Editing a minibinder against an Alphaproteobacteria thioesterase

The target was a thioesterase from Alphaproteobacteria.

Target sequence: MKPPAWRQDRAVYPFSCAIQTRYMDEDSLGHINNISVAAYYDEARSRFSRHVFAKVDPDEMTRIVTADSRVTYLAEVFHKDDVEVCTGILRIGTASYEIGQAMYQDGRCVGICTTTFVQATPAGSSPLSASLKAVLQDMIIHAPPVLARGAPV

Starting minibinder: GERWYLVDMQEDGITIKTIDGDDPEKTEELSADLRDVKDPALRKEFEKLLEELDKLTADQAKIDSDAVARAAEKLLPVIEKVNAQ

Predicted structure:
């Protein structure tokens, strides 16, 4: 199933940052290469993670690792001053959470990225703390709710 | 009486709150996620209905409320089946 259209709506995301594009990131076709685009999403996830963990009890700091990441390319990205990457939480699991991102250039959504993070210890994955879940919960994204009137009963 | 639907679409799922227009305090809320569906036929039906709803709500400025309500009404029994698995 392709990602739903609401994922492209800037307004659903609680966090954003600007990532400066670089000339060296261009491919031979004059567009930012796909590896560099993925790296821009990764940089934005790092900044988002710093923002999240600043709000979590420091006694509960644990290792978070990337289990999966999927980039959907919707339009070409060009060397310009910045792209904007918006970030929010799609799901919170027992030992994992899923991050949704959208990238914009010149006010147009050029792609989305979905990433799964897993909390890991030397003994394996471990449950997310209550403190971390509470912070992630405040950043959950979804489509704007629609109020619709049904036929009279 | 009139029924209202508050439709809240997530990445792979949906929450629908059904509101009785004659008694607004009498509400029901159902939700399901496509990733929780075990039966392949049910998953295909749920996915199809979610895609239809996505199309209806893609342009927030041009939402056809009647069409969204009809889509919600189709989704409710499917959500119940997912939750009954």
């Amino acid at each position: 199933m392709k990602p739903p259209a609401w994922r492209q709506d800037r307004a659903v995301y609680p966090f954003s940052c600007a990532i400066q594009t670089r000339y060296m990131d261009e491919d031979s076709l004059g567009h930012i290469n796909n590896i560099s685009v993925a790296a821009y999403y990764d940089e934005a996830r790092s900044r988002f993670s710093r923002h999240v963990f600043a709000k979590v009890d420091p006694d509960e700091m644990t290792r978070i690792v990337t289990a999966d990441s999927r980039v959907t390319y919707l339009a070409e990205v060009f060397h310009k001053d910045d792209v904007e990457v918006c970030t929010g939480i799609l799901r919170i699991g027992t030992a994992s959470y899923e991050i949704g991102q959208a990238m914009y250039q010149d006010g147009r959504c050029v792609g989305i990225c979905t990433t799964t993070f897993v909390q890991a210890t030397p003994a394996g994955s471990s449950p997310l703390s209550a403190s971390l879940k509470a912070v992630l919960q405040d950043m959950i994204i979804h489509a704007p709710p629609v109020l619709a009137r049904g036929a009279p009963v | 009486g009139e029924r209202w639907y508050l439709v809240d679409m997530q990445e792979d799922g949906i929450t629908i709150k059904t509101i009785d227009g004659d008694d607004p305090e009498k509400t029901e809320e159902l939700s399901a996620d496509l990733r929780d569906v075990k039966d392949p036929a049910l998953r295909k039906e749920f996915e199809k209905l979610l895609e239809e709803l996505d199309k209806l709500t893609a342009d927030q400025a041009k939402i056809d409320s009647d069409a969204v309500a009809r889509a919600a009404e189709k989704l409710l029994p499917v959500i119940e089946k997912v939750n009954a698995q």

Every structure and every change in binding described here was predicted by computation, and none was measured.

1. When Val7Ile and Met9Phe were modeled together in the binder, the complex was destabilized relative to the starting design, and neither edit was kept. Val7 and Met9, in the binder's first strand, had formed backbone hydrogen bonds with target Val146 and Ala143, respectively. The candidate could not be placed reliably on the target. Larger side chains may have crowded the strand pairing, but either edit could have been responsible.

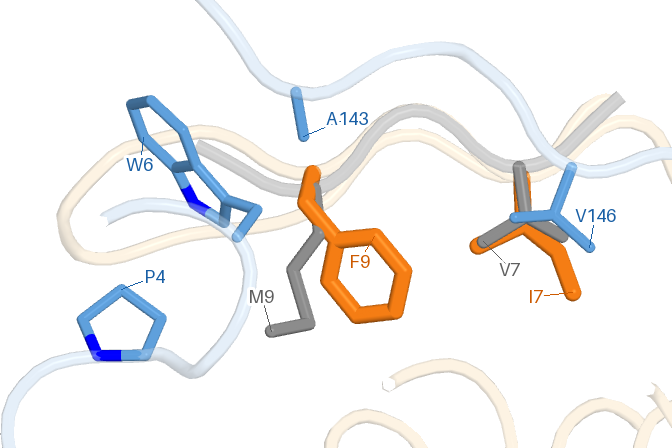
Val7Ile and Met9Phe, with old side chains in gray, new ones in orange, and target Pro4, Trp6, Ala143 and Val146 in blue. These views use one predicted model apiece and draw its polar contacts as dashes; only those that persist from model to model count as bonds in the text.

2. Trp4Phe left this binder's predicted affinity about unchanged, and the starting design was retained. In the first strand, Trp4 had lain against target Leu147, Ala148 and Arg149, whereas the smaller phenylalanine reached only Arg149. An aromatic ring against that arginine was apparently enough.

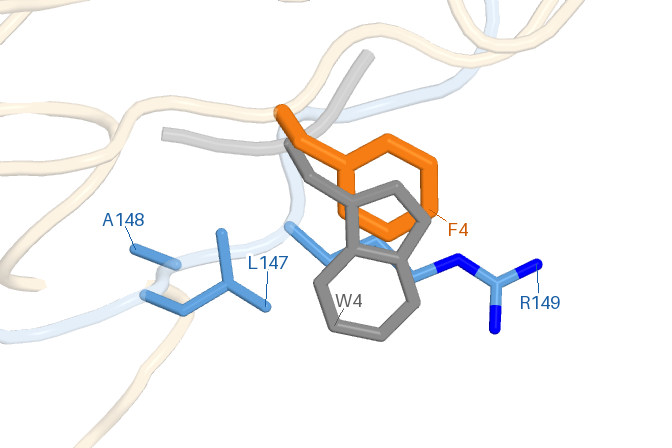
Trp4Phe beside target Leu147, Ala148 and Arg149.

3. In silico, the affinity of the candidate with Asp8Pro and Leu34Val declined sharply relative to the best design so far, and both edits were dropped. Binder Asp8 had rested on target His142 and hydrogen-bonded to it, while Leu34, in a binder loop, had touched target Met1. No dependable bound structure emerged. Proline lacks an amide hydrogen and fits poorly within a strand, making it the likelier cause, although the edits were not separated.

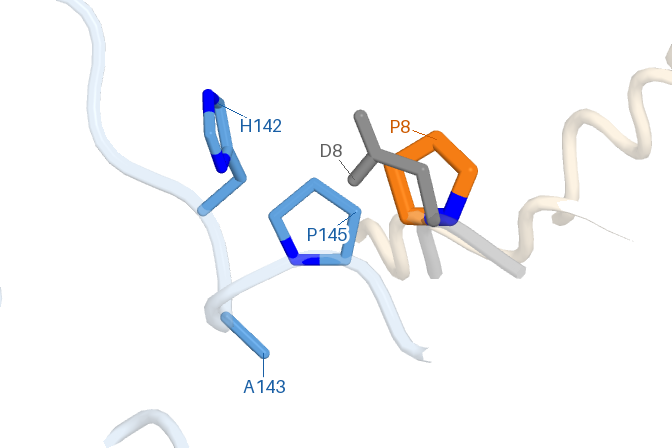
Asp8Pro near target His142, Ala143 and Pro145.

4. The predicted binding outcome for Asp8Met was a gain over the starting design, and this candidate became the best design so far. Methionine gave up the hydrogen bond to target His142 but lay against both that ring and target Pro145. A flexible nonpolar side chain probably suited these rings better than a carboxylate, which is costly to remove from water.

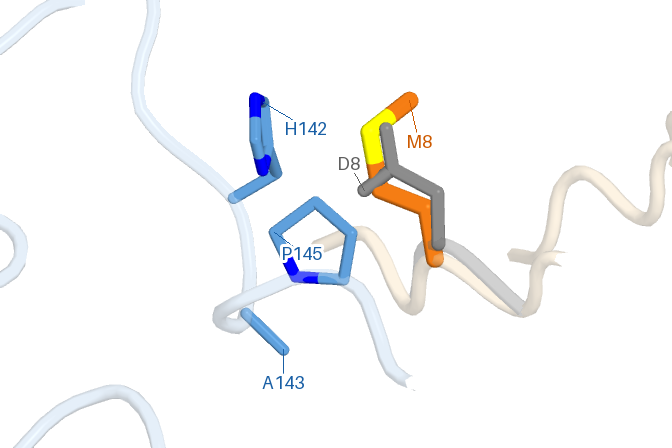
Asp8Met near target His142, Ala143 and Pro145.

5. For Arg35Pro with Val68Ile, the computed verdict was destabilizing for binding, so the best design so far stood. In a binder loop, Arg35 had formed a salt bridge with target Glu98 and leaned on target Arg91 despite their like charges; proline made no lasting contact. In the binder's second helix, Ile68 met target Val146 and Ala148 just as valine had. Binder Glu47 also lost its hydrogen bond to the backbone of target Met1, and binder Ile63 came away from Val146. The missing salt bridge was a plausible cause, though not an isolated one.

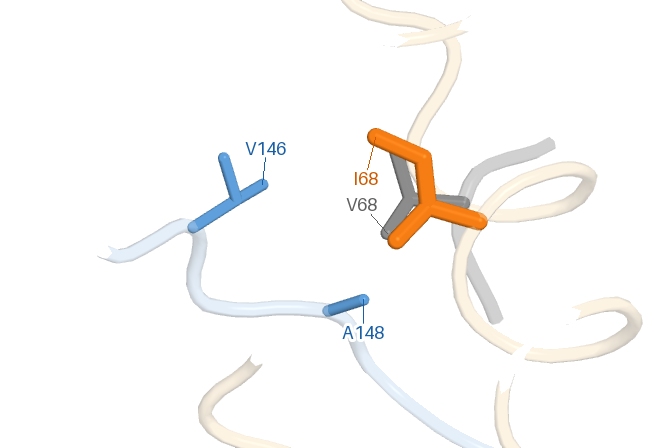
Val68Ile with target Val146 and Ala148.

6. Benchmarked against the best design so far, Trp4Phe, now on the Met8 background, ranked about equally for predicted binding and was not adopted. Phenylalanine again kept the contact with target Arg149 and gave up Leu147 and Ala148. The repeat suggested that tryptophan's extra surface contributed little.

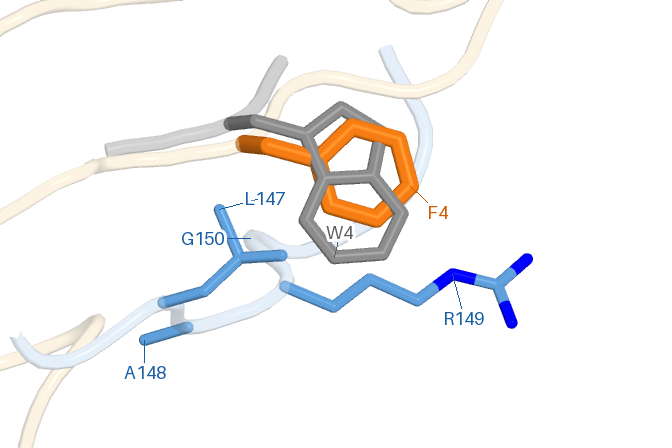
Trp4Phe beside target Leu147, Ala148, Arg149 and Gly150.

7. When Gln60Ile was modeled, the complex was less stable than with the best design so far, and glutamine stayed. From this binder loop, both side chains rested against target Pro144, so the contacts did not explain the loss. A more hydrophobic residue was not automatically a better partner for a nonpolar ring.

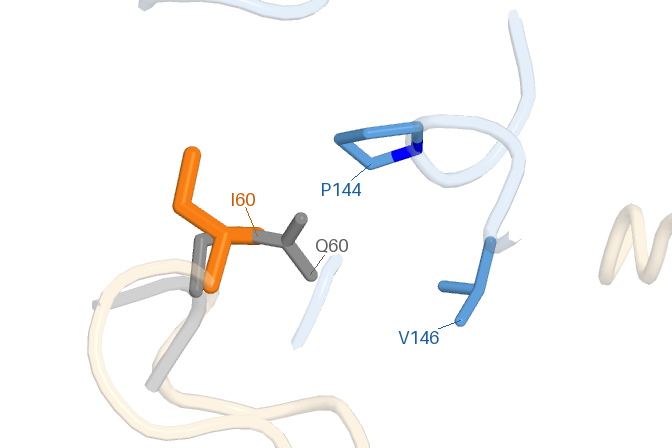
Gln60Ile with target Pro144 and Val146.

8. Glu11His raised this binder's predicted affinity and joined Asp8Met in the best design so far. In the loop after the first strand, Glu11 had formed a salt bridge with target Arg7 and touched target Leu90. Histidine hydrogen-bonded to Arg7 instead and stayed against Leu90. A largely neutral ring may have suited the nonpolar leucine better while still offering the arginine a polar partner.

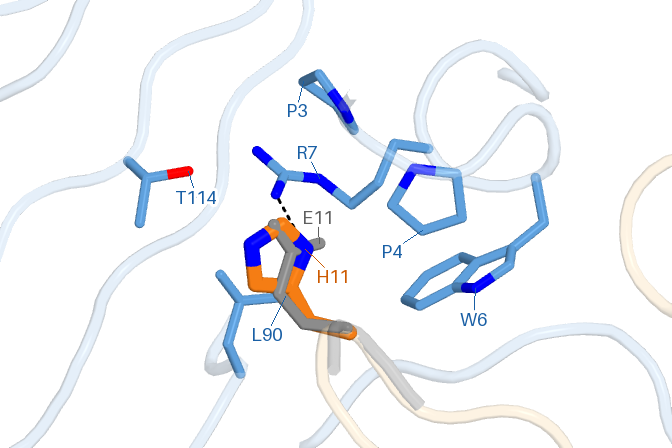
Glu11His among target Pro3, Pro4, Trp6, Arg7, Leu90 and Thr114.

9. In silico, affinity with Met9Pro and Arg35Asp fell far below that of the best design so far, and the candidate was discarded. Binder Pro9 kept the backbone hydrogen bond with target Ala143 and also pressed against that residue, but neighboring Met8 lost its contact with target His142. Binder Asp35 had no stable partner, and the salt bridge to target Glu98 was gone. Repulsion from that glutamate, strain from a proline in the strand, or both could have contributed.

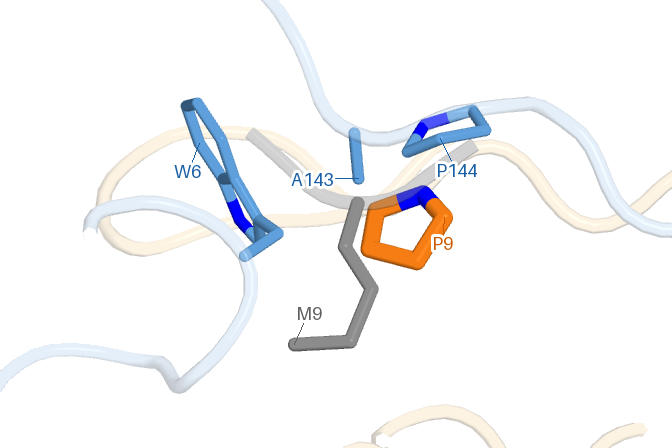
Met9Pro near target Trp6, Ala143 and Pro144.

10. Compared with the best design so far, the predicted binding outcome for Met9Leu with Gln10Thr was a gain, and both edits were carried forward. Binder Leu9 preserved the backbone hydrogen bond with target Ala143 and added packing against target Trp6. In the adjoining loop, Thr10 bonded to Trp6 through its backbone, as glutamine had. Elsewhere, binder Leu34 gained contact with target Met1, and binder Thr57 with target Val146. The fit of leucine against the tryptophan was a reasonable explanation, but neither edit was tested alone.

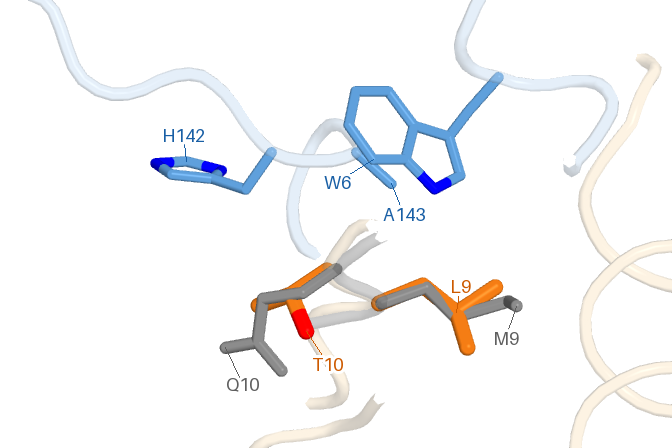
Met9Leu and Gln10Thr with target Trp6, His142 and Ala143.

11. For Tyr5Phe with Thr57Ile, the computed verdict was neutral for binding, and the best design so far was unchanged. In the binder's first strand, Phe5 kept tyrosine's backbone hydrogen bond with target Ala148 and its contact with target Gly150. In the first helix, Thr57 had sat against target Val146, whereas isoleucine only grazed it and target Ala143. Neither hydroxyl seemed essential, unless opposing effects had canceled.

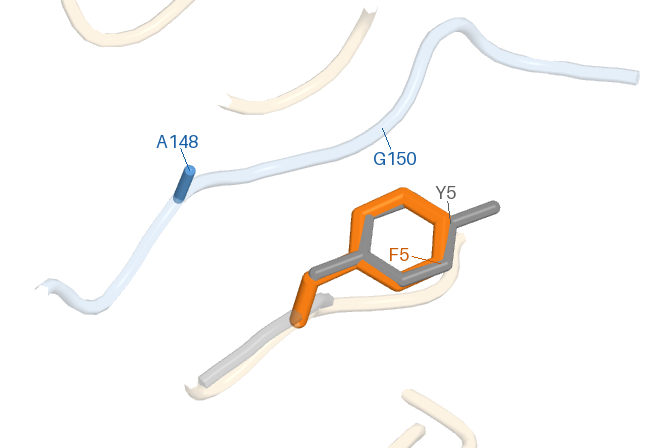
Tyr5Phe beside target Ala148 and Gly150.

12. Benchmarked against the best design so far, Thr57Trp ranked lower for predicted binding and was set aside. Tryptophan reached target Trp6 and Ala143 as well as Val146, and binder Ser65 and Ala69 settled onto target Ala148. However, binder Leu34 lost its packing on target Met1, binder Glu47 its hydrogen bond to Met1, and binder Gln60 its contact with target Pro144. The bulky ring may have shifted the binder, gaining some contacts at the expense of others.

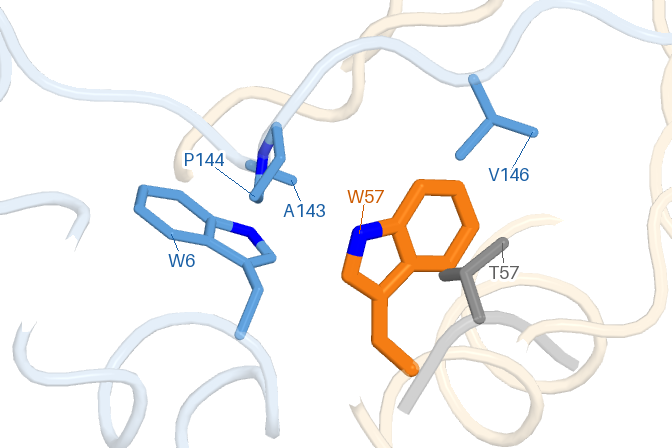
Thr57Trp among target Trp6, Ala143, Pro144 and Val146.

13. When Tyr5Trp and Asp54Pro were modeled, the complex was greatly destabilized, and the best design so far stood. Binder Trp5 preserved the contacts with target Ala148 and Gly150. In the binder's first helix, Asp54 had nestled against target Pro4 and Ala5 and hydrogen-bonded to the Ala5 backbone; proline sustained none of this. Binder Leu9 and Thr10 also lost their contacts with target Trp6, and binder Glu47 its bond to target Met1. This pattern pointed toward proline, which disrupts helices, although Tyr5Trp could not be cleared.

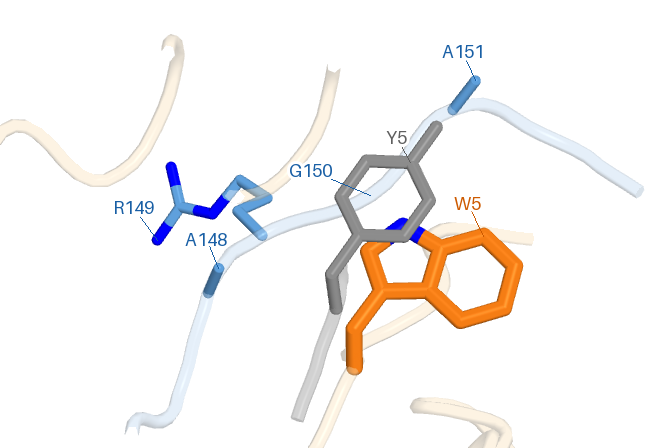
Tyr5Trp beside target Ala148, Arg149, Gly150 and Ala151.

14. Ala58Lys kept predicted affinity about level with the best design so far and was not retained. In the binder's first helix, alanine had only brushed target Ala5, while the longer lysine lay against it. Lysine found no salt bridge, and the added packing may have been too modest to repay restraining a flexible chain.

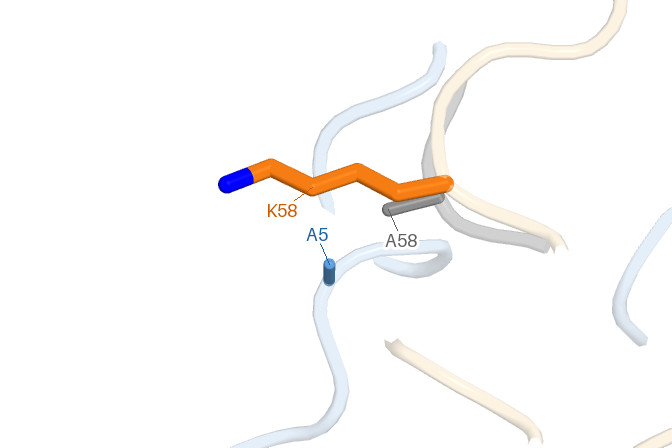
Ala58Lys with target Ala5.

15. In silico, affinity with Leu9Tyr and Val68Ala declined steeply relative to the best design so far, and both edits were rejected. Binder Tyr9 touched target Trp6 and Ala143 but lost the backbone hydrogen bond to Ala143. Binder Ala68 scarcely reached target Ala148, which valine had covered. Binder Ala69 gained contact with Ala148, but binder Trp4 lost it, Met8 left target His142, and Glu47 lost its bond to target Met1. Excess bulk at position 9 and a gap at position 68 may both have mattered.

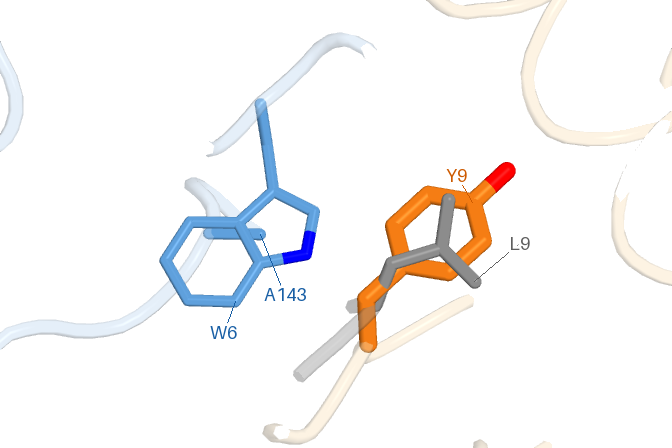
Leu9Tyr near target Trp6 and Ala143.

16. The predicted binding outcome for Trp4Met with Val7Gly was a loss against the best design so far, and neither edit was kept. Binder Met4 still met target Leu147 and Arg149 but not Ala148, and binder Gly7 retained the backbone hydrogen bond with target Val146. Phenylalanine at position 4 had given up Ala148 without penalty, so that contact was an unlikely cause. Glycine may have loosened the strand, or the missing aromatic ring may have counted.

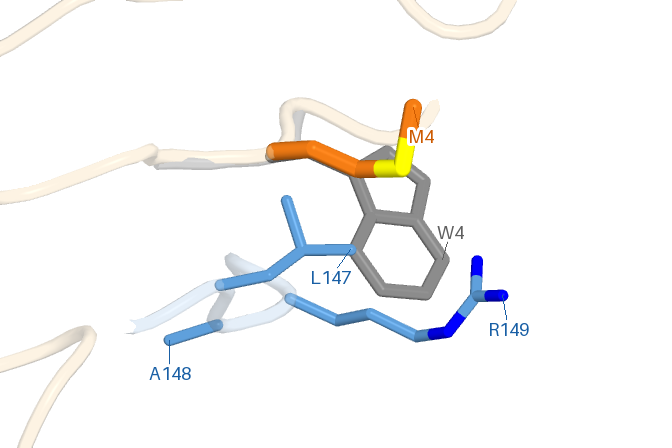
Trp4Met beside target Leu147, Ala148 and Arg149.

The overall best was candidate 10, which carried Asp8Met, Met9Leu, Gln10Thr and Glu11His. It was predicted to bind far better than the starting design, and its interface was modeled with confidence.

Final sequence: GERWYLVMLTHDGITIKTIDGDDPEKTEELSADLRDVKDPALRKEFEKLLEELDKLTADQAKIDSDAVARAAEKLLPVIEKVNAQ

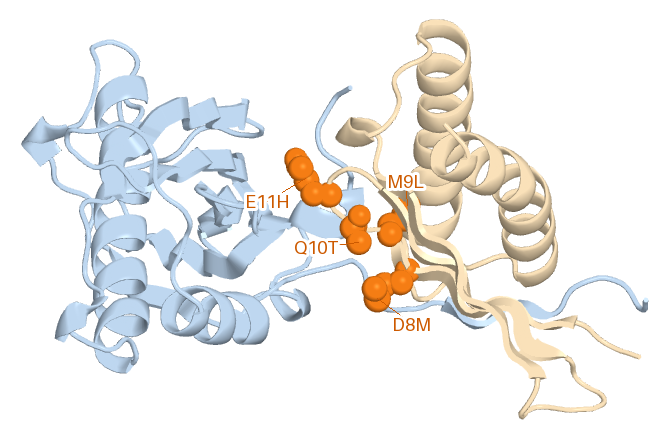
The whole final complex, with the target in pale blue, the binder in pale orange, and side chains that differ from the start as orange spheres.

Against this target, the predictions favored a binder whose first strand and leading residues paired, backbone to backbone, with the target's stretch from Ala143 to Val153. The gains clustered at that strand's far end. There the predictions favored a flexible nonpolar residue at binder position 8 against target His142 and Pro145, leucine at 9 together with threonine at 10 by target Trp6, and histidine at 11 by target Arg7 and Leu90. Binder position 4 accepted tryptophan or phenylalanine, and position 5 appeared to accept tyrosine or phenylalanine.

Beyond the strand, the predictions favored keeping binder Gln60 by target Pro144. On the weaker evidence of paired edits, they also favored binder Arg35 for its salt bridge to target Glu98, binder Asp54 for its bond to the backbone of target Ala5, and a mid-sized nonpolar residue at 68 against target Ala148. They disfavored tryptophan at binder position 57, as well as every candidate with proline at 8, 9, 35 or 54, glycine at 7, or an aromatic ring at 9, though each of those came with a second edit. Added packing was favored only where the strand pairing and the contacts with the target's N-terminal residues survived.